Designing a minibinder against a Streptomyces DeoR family regulator

The target is a DeoR family transcriptional regulator from Streptomyces.

Target sequence: MSASTDRARIRTLLATVRREGGIWTTSRAQDVYRPLGIVQRGTARRDLALLAEHGHLVEVPGHDRTYRVNQARDAA

Starting binder: SKYTIKVFREREDGKIYIDITVKEDDGESESEPIDIVAVLEDGKPTYYLQEKGPPYPREIDLSELPEDVRKIVEEVMEEVKKNQ

The predicted pose of the binder on its target:
């Protein structure tokens, strides 16, 4: 898998996250990826973690791998 | 045969998702891993096979798996249940 393919996939997820807001879980990210033919749960899980590492998402306290949109970053 | 087994547990929306990847290491080098997701809700598991390509994860019965893989999945699930 090339870096450009991964970048396009993750950009799609980020755009969807920004458009829809709310709470993001691995299953919700899988739903975004399913029409793209990306079905593996681990891919969605790692991509959400990457968005959080880069400040686009913030982990919801007390829960495994549950995120919300980082309004401070995305408002800027 | 020797197997590499990766297990990842994740709670989501009142369910526990258990990702189980089983890769056979013997004689069939570079064989495709078998990627199973177990969804545990109210103590009851539902199993899915994450197939390559565009279809969605396919719900399966464990009897559809090769016997060695089925036993591995059953052992993982027993361990998960003991640690609740």
């Amino acid at each position: 898998m090339s870096a450009s393919t991964d970048r396009a996939r993750i950009r799609t997820l980020l755009a969807t996250v920004r458009r829809e807001g709310g709470i993001w879980t691995t299953s919700r990210a899988q739903d975004v990826y399913r029409p793209l033919g990306i079905v593996q749960r681990g891919t969605a899980r790692r991509d959400l973690a990457l968005l959080a590492e880069h400040g686009h998402l913030v982990e919801v306290p007390g829960h495994d791998r549950t995120y919300r949109v980082n309004q401070a970053r995305d408002a800027a | 045969s020797k197997y590499t087994i990766k297990v990842f547990r994740e709670r989501e929306d009142g369910k526990i998702y258990i990702d189980i990847t089983v890769k056979e290491d013997d004689g069939e080098s570079e064989s495709e891993p078998i990627d199973i997701v177990a969804v545990l809700e109210d103590g009851k598991p539902t199993y899915y096979l994450q197939e390559k390509g565009p279809p969605y994860p396919r719900e399966i019965d464990l009897s559809e798996l090769p016997e060695d893989v089925r036993k591995i999945v059953e052992e993982v699930m027993e361990e998960v249940k003991k640690n609740q």

Every structure and binding outcome here is a computer prediction, not a measurement.

Q: The first trial makes Phe8Glu and Lys52Gly in the binder. Phe8, on strand 1, rests against the target's Arg45 and Arg65, while loop residue Lys52 has no lasting contact. Would skipping this pair mean missing a better binder?

A: Yes, predicted binding improves, and this becomes the current lead. Glu8 forms a salt bridge with Arg45, the binder's Glu10 gains one with Arg65, and Gly52 grazes the target's Val39. An acid plausibly suits this arginine-rich patch, though either mutation could be responsible.

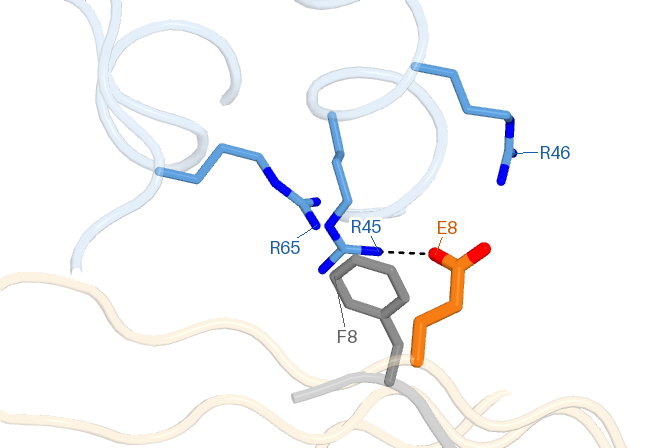
Phe8Glu, with the old side chain gray, the new one orange, and the target's Arg45, Arg46 and Arg65 blue. In every panel, a dashed line is a polar contact in that particular model; the text counts only contacts that most of the models share.

Q: Next come Gln50Glu and Tyr56Asp. Gln50, on strand 4, touches the target's Gln40 and hydrogen-bonds to its Arg41 backbone; loop residue Tyr56 lies against its Arg34 and Val39. Is this variant worth pursuing?

A: No, it is predicted to bind worse than the current lead. Glu50 keeps the old contacts, while Asp56 makes a salt bridge with Arg34 but leaves Val39. The new charge pair may not repay the loss of the ring.

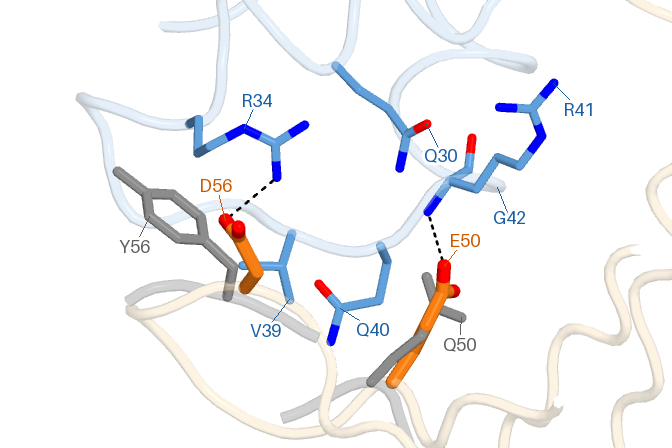
Gln50Glu and Tyr56Asp beside the target's Arg34, Val39, Gln40 and Arg41.

Q: Consider Glu12Lys with Tyr56His. Glu12, on strand 1, touches the target's Thr25, hydrogen-bonds to its Thr26 and Ser27 backbone and Ser27 side chain, and forms a salt bridge with its Arg41. Tyr56 meets the target's Arg34 and Val39. Does the fit improve?

A: No, modelled binding is far worse. The binder cannot be placed reliably, so its new contacts are unknown. Lysine would presumably repel Arg41 and could not accept those hydrogen bonds.

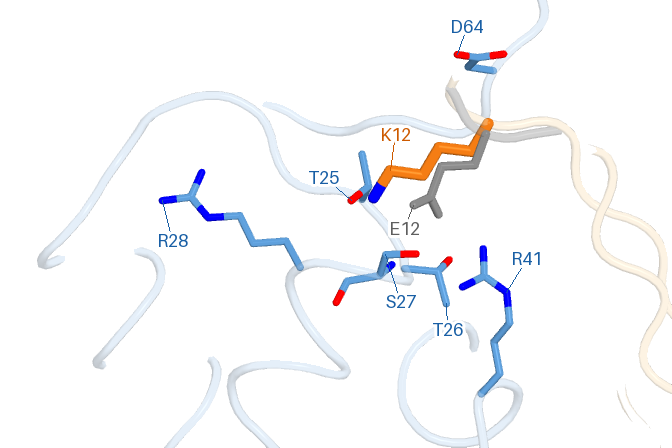
Glu12Lys laid onto the earlier design's pose, near the target's Thr25, Thr26, Ser27 and Arg41.

Q: Take Gln50Lys and Glu51Ala. Gln50 contacts the target's Gln40 and Arg41 backbone, and loop residue Glu51 brushes its Val39. Are these mutations likely to hurt?

A: Yes, they are expected to weaken binding. Lys50 lies against Val39 and Gln40 without the backbone hydrogen bond, and Ala51 has no regular partner. The missing bond may matter, as may a positive charge near Arg41.

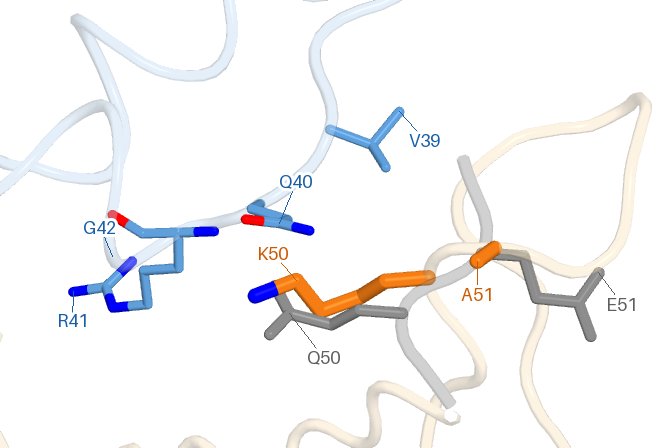
Gln50Lys and Glu51Ala with the target's Val39, Gln40 and Arg41.

Q: Gln50His and Glu51Pro replace the same two residues, which face the target's Val39, Gln40 and Arg41. Is this a better binder than the current lead?

A: No, it is predicted to be a poorer one. His50 reaches only Val39, and Pro51 makes no lasting contact. The hydrogen bond to Arg41 is again absent, suggesting that glutamine fits here, although proline may also strain the loop.

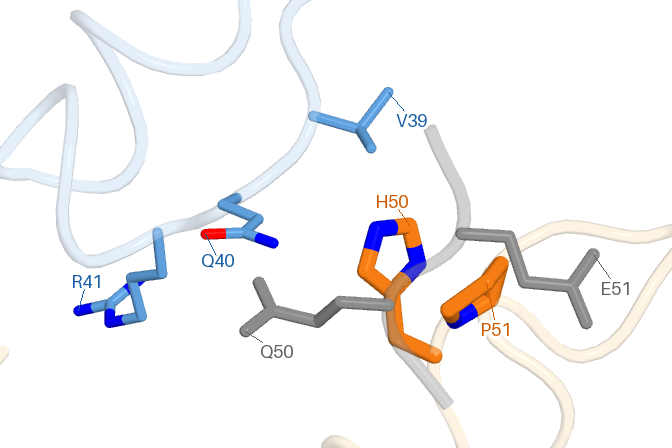
Gln50His and Glu51Pro with the target's Val39, Gln40 and Arg41.

Q: Suppose we introduce Glu12Met and Pro55Glu. Glu12 holds the target's Thr25, Thr26, Ser27 and Arg41, while loop residue Pro55 has no regular partner. What happens to binding?

A: Computed binding falls sharply, and no dependable arrangement of the complex emerges. Methionine has length but no carboxylate, so it probably cannot replace glutamate's polar contacts.

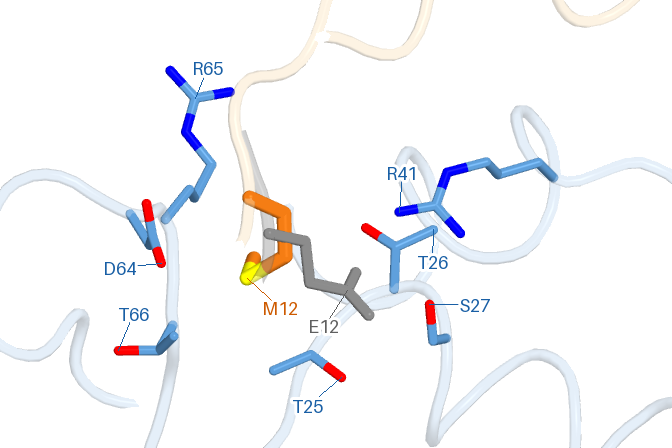
Glu12Met near the target's Thr25, Thr26, Ser27 and Arg41.

Q: Now take Glu12Leu and Tyr17Leu. Glu12 bonds to the target's Thr26, Ser27 and Arg41, and Tyr17, on strand 2, leans on that same arginine. Would dropping this variant cost us a better binder?

A: No, predicted binding declines steeply, leaving the binder's position uncertain. Leucine's side chain offers neither hydrogen bonds nor charge, and Arg41 may lose an acidic and an aromatic partner at once.

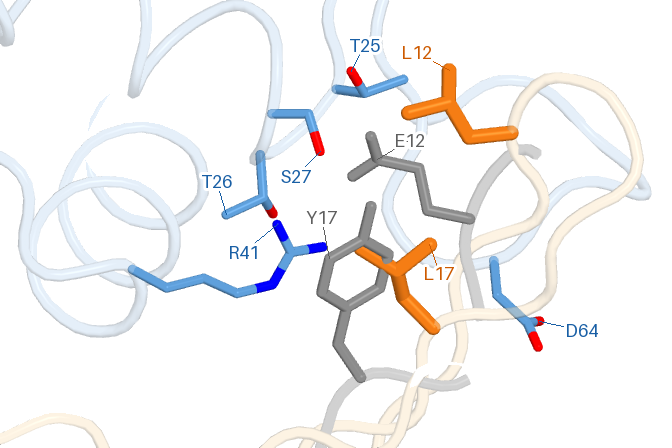
Glu12Leu and Tyr17Leu near the target's Thr26, Ser27 and Arg41.

Q: Arg11Asp changes a strand 1 residue that rests against the target's His63. Is it worth pursuing?

A: Yes, it is predicted to bind better and joins the current lead. Asp11 makes a backbone hydrogen bond to the target's Asp64, despite their like charges. The binder's Arg9 gains a backbone hydrogen bond to the target's Arg65, and Glu8 moves its salt bridge from the target's Arg45 to Arg65. The strand seems to settle better along this target loop.

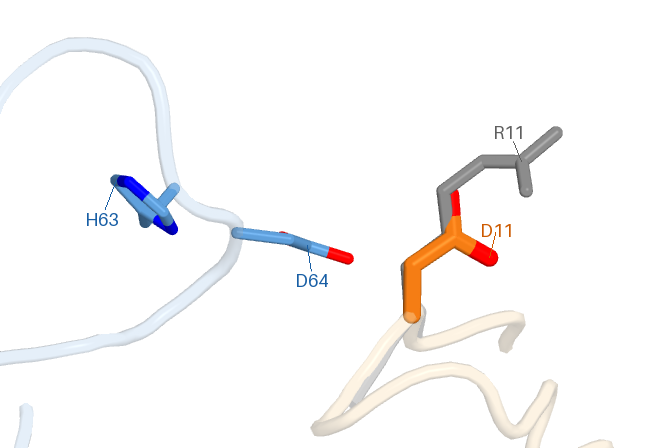
Arg11Asp beside the target's His63 and Asp64.

Q: Asp11Thr replaces that new aspartate, which bonds through the backbone to the target's Asp64 and sits near its negative charge. Does complementarity improve?

A: No, modelled binding worsens. Thr11 only skims the target's Asp64 and Arg65, and the backbone hydrogen bonds from binder positions 9 and 11 disappear. That pairing appears to be worth more than relief from charge repulsion.

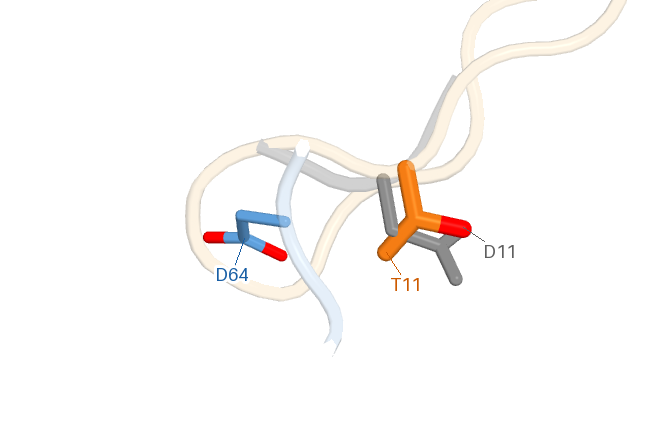
Asp11Thr beside the target's Asp64.

Q: Consider Glu12Gln and Glu51Asp. Glu12 engages the target's Thr25, Thr26, Ser27 and Arg41, while Glu51 just reaches its Val39. Is the interaction likely to suffer?

A: Yes, the predicted loss is large. Gln12 retains only the Thr25 contact, Asp51 hydrogen-bonds to the target's Gln40, and the binder's Arg9 loses its backbone bond. Glutamine has nearly glutamate's shape, which suggests that the charge itself matters.

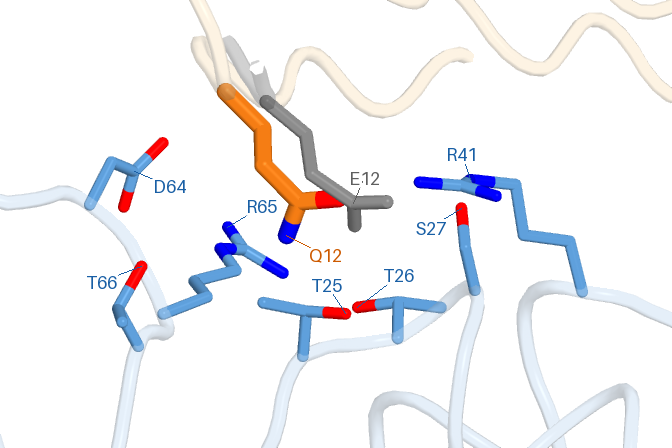
Glu12Gln with the target's Thr25, Thr26, Ser27 and Arg41.

Q: Tyr56His and Pro57Gln alter a binder loop. Tyr56 lies against the target's Arg34 and Val39 and now hydrogen-bonds to the Arg34 backbone; Pro57 has no persistent contact. Does this version beat the current lead?

A: No, it is computed to be a poorer binder. His56 touches the target's Gly37 and Val39 but leaves Arg34, and Gln57 grazes the target's Gln30 and Val39. Tyrosine's larger ring may span this surface better.

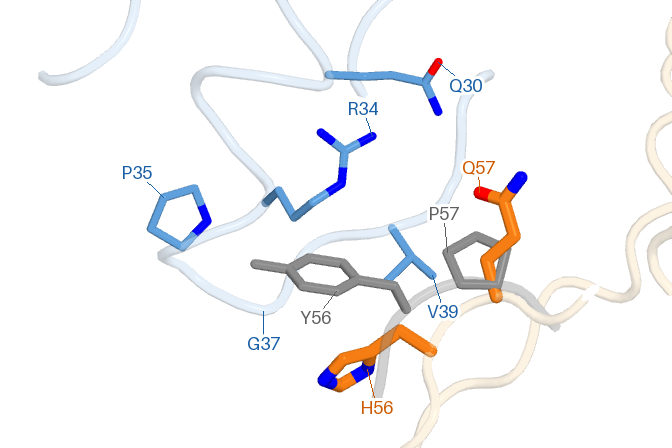
Tyr56His and Pro57Gln near the target's Gln30, Arg34, Gly37 and Val39.

Q: Suppose we make Arg9Lys and Asp19Asn. Arg9, on strand 1, has a backbone hydrogen bond to the target's Arg65, and Asp19, on strand 2, has a salt bridge with its Arg45. How does binding respond?

A: Predicted binding drops a long way. Lys9 keeps the backbone bond, Asn19 offers Arg45 only a hydrogen bond, and the binder's Glu8 leaves Arg65 to pair with Arg45. The lost negative charge is the likelier cause, though neither mutation is tested alone.

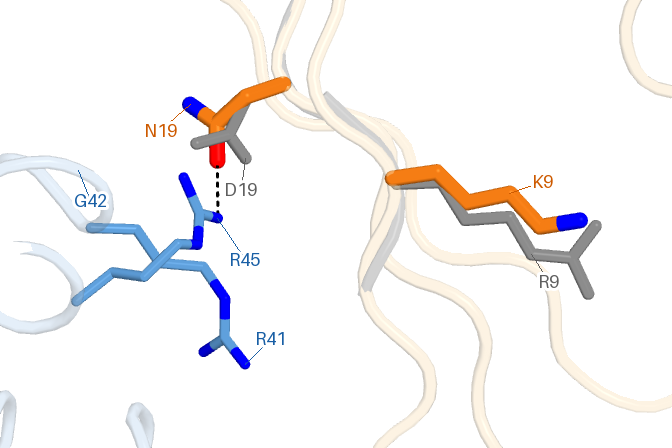
Asp19Asn and Arg9Lys with the target's Arg41, Gly42 and Arg45.

Q: Asp11Glu and Glu12Asp exchange two acids. Asp11 pairs with the target's Asp64 through the backbone, and Glu12 bonds to the target's Thr26, Ser27 and Arg41. Would we miss a better binder by leaving this out?

A: No, expected binding is far weaker, with no trustworthy placement of the binder. Net charge is unchanged, so length probably matters: aspartate may be too short at position 12, though Glu11 could contribute.

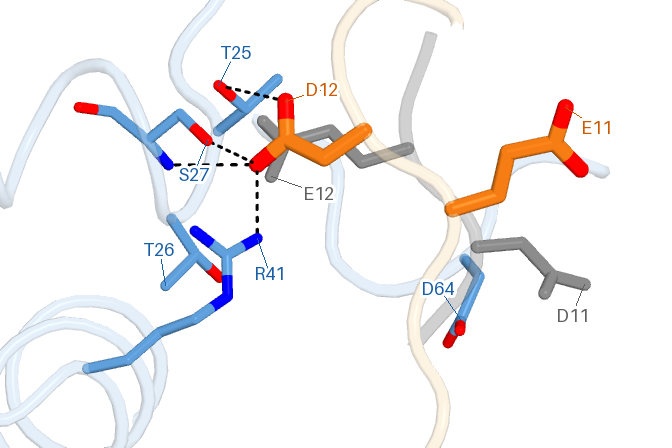
Glu12Asp and Asp11Glu near the target's Thr26, Ser27, Arg41 and Asp64.

Q: Here are Glu10Phe and Asp35Glu. Glu10, on strand 1, hydrogen-bonds to the target's Thr26, forms salt bridges with its Arg41 and Arg45, and touches its Arg65. Asp35, on strand 3, brushes the target's Gln40. Is the pair worth following up?

A: No, it is predicted to bind far worse, and the complex has no reliable geometry. A bulky, neutral ring probably cannot replace an acid shared between two arginines, although Asp35Glu may play a part.

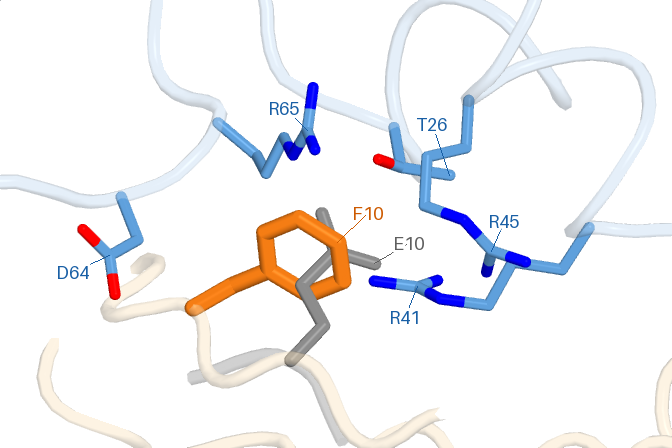
Glu10Phe among the target's Thr26, Arg41, Arg45 and Arg65.

Q: Thr21Asn lies on strand 2 and Pro54Lys in a loop, and neither original residue touches the target consistently. Do they improve the interface?

A: Yes, modelled binding improves, and both enter the current lead. Asn21 still has no regular partner, and Lys54 only skims the target's Gly37 and Val39. The binder's Pro55 now rests on the target's Arg34, while Tyr56 loses its hydrogen bond there. The loop may sit more favorably, but these contacts do not clearly explain the gain.

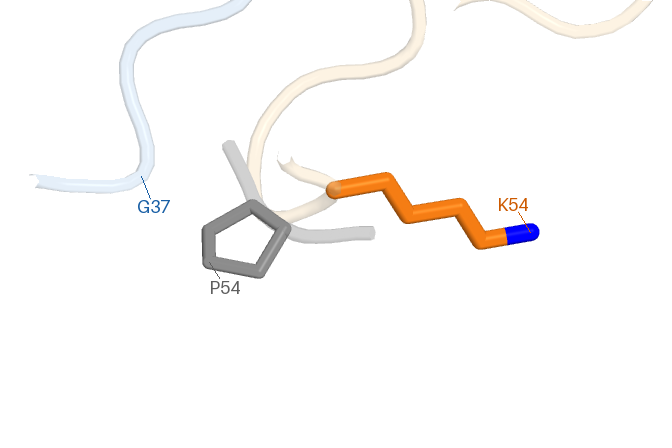
Pro54Lys beside the target's Gly37.

Q: Say we introduce Arg9Glu and Glu12Arg. Arg9 bonds through the backbone to the target's Arg65, and Glu12 contacts the target's Thr25, Thr26, Ser27 and Arg41. What happens to binding?

A: Predicted binding decreases greatly, and the structure is too uncertain to assign contacts. Arg12 would face a like charge at Arg41, and probably cannot reproduce glutamate's hydrogen bonds.

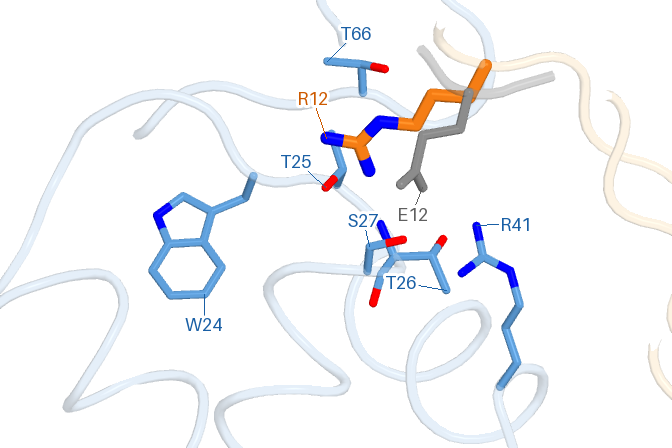
Glu12Arg laid onto the earlier design's pose, near the target's Thr25, Thr26, Ser27 and Arg41.

The best design carries Phe8Glu, Arg11Asp, Thr21Asn, Lys52Gly and Pro54Lys. It is predicted to bind far better than the starting binder, and its interface is modelled with confidence.

Final binder: SKYTIKVEREDEDGKIYIDINVKEDDGESESEPIDIVAVLEDGKPTYYLQEGGKPYPREIDLSELPEDVRKIVEEVMEEVKKNQ

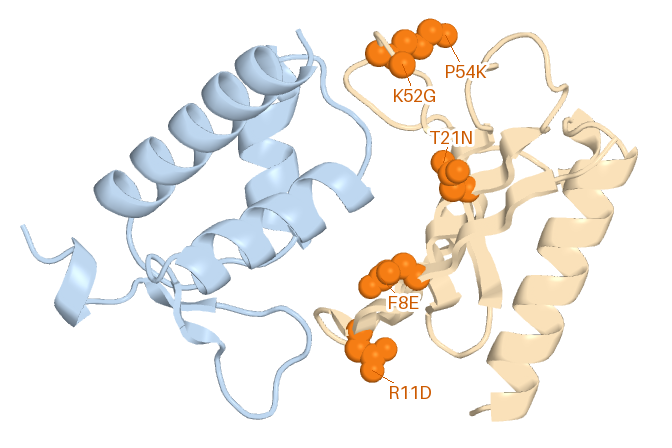
The final complex, with the target pale blue, the binder pale orange, and side chains that differ from the start as orange spheres.

What does this target want from a binder? The predictions favor acids facing its Arg41, Arg45 and Arg65, supplied by the binder's Glu8, Glu10, Glu12 and Asp19. Glu12 has the strongest case, apparently needing both its charge and its reach to link the target's Thr26, Ser27 and Arg41. Every variant replacing it is predicted to bind far worse, although each carries a second mutation.

The predictions also favor aspartate at binder position 11, with backbone hydrogen bonds from positions 9 and 11 to the target's Arg65 and Asp64. Around this core, they favor keeping the binder's Gln50 against the target's Arg41 backbone, and the rings of Tyr17 and Tyr56 against the target's Arg41 and Arg34. They argue against removing the charge at binder positions 10, 12 or 19, shortening Glu12, or trading Tyr56 for a smaller side chain.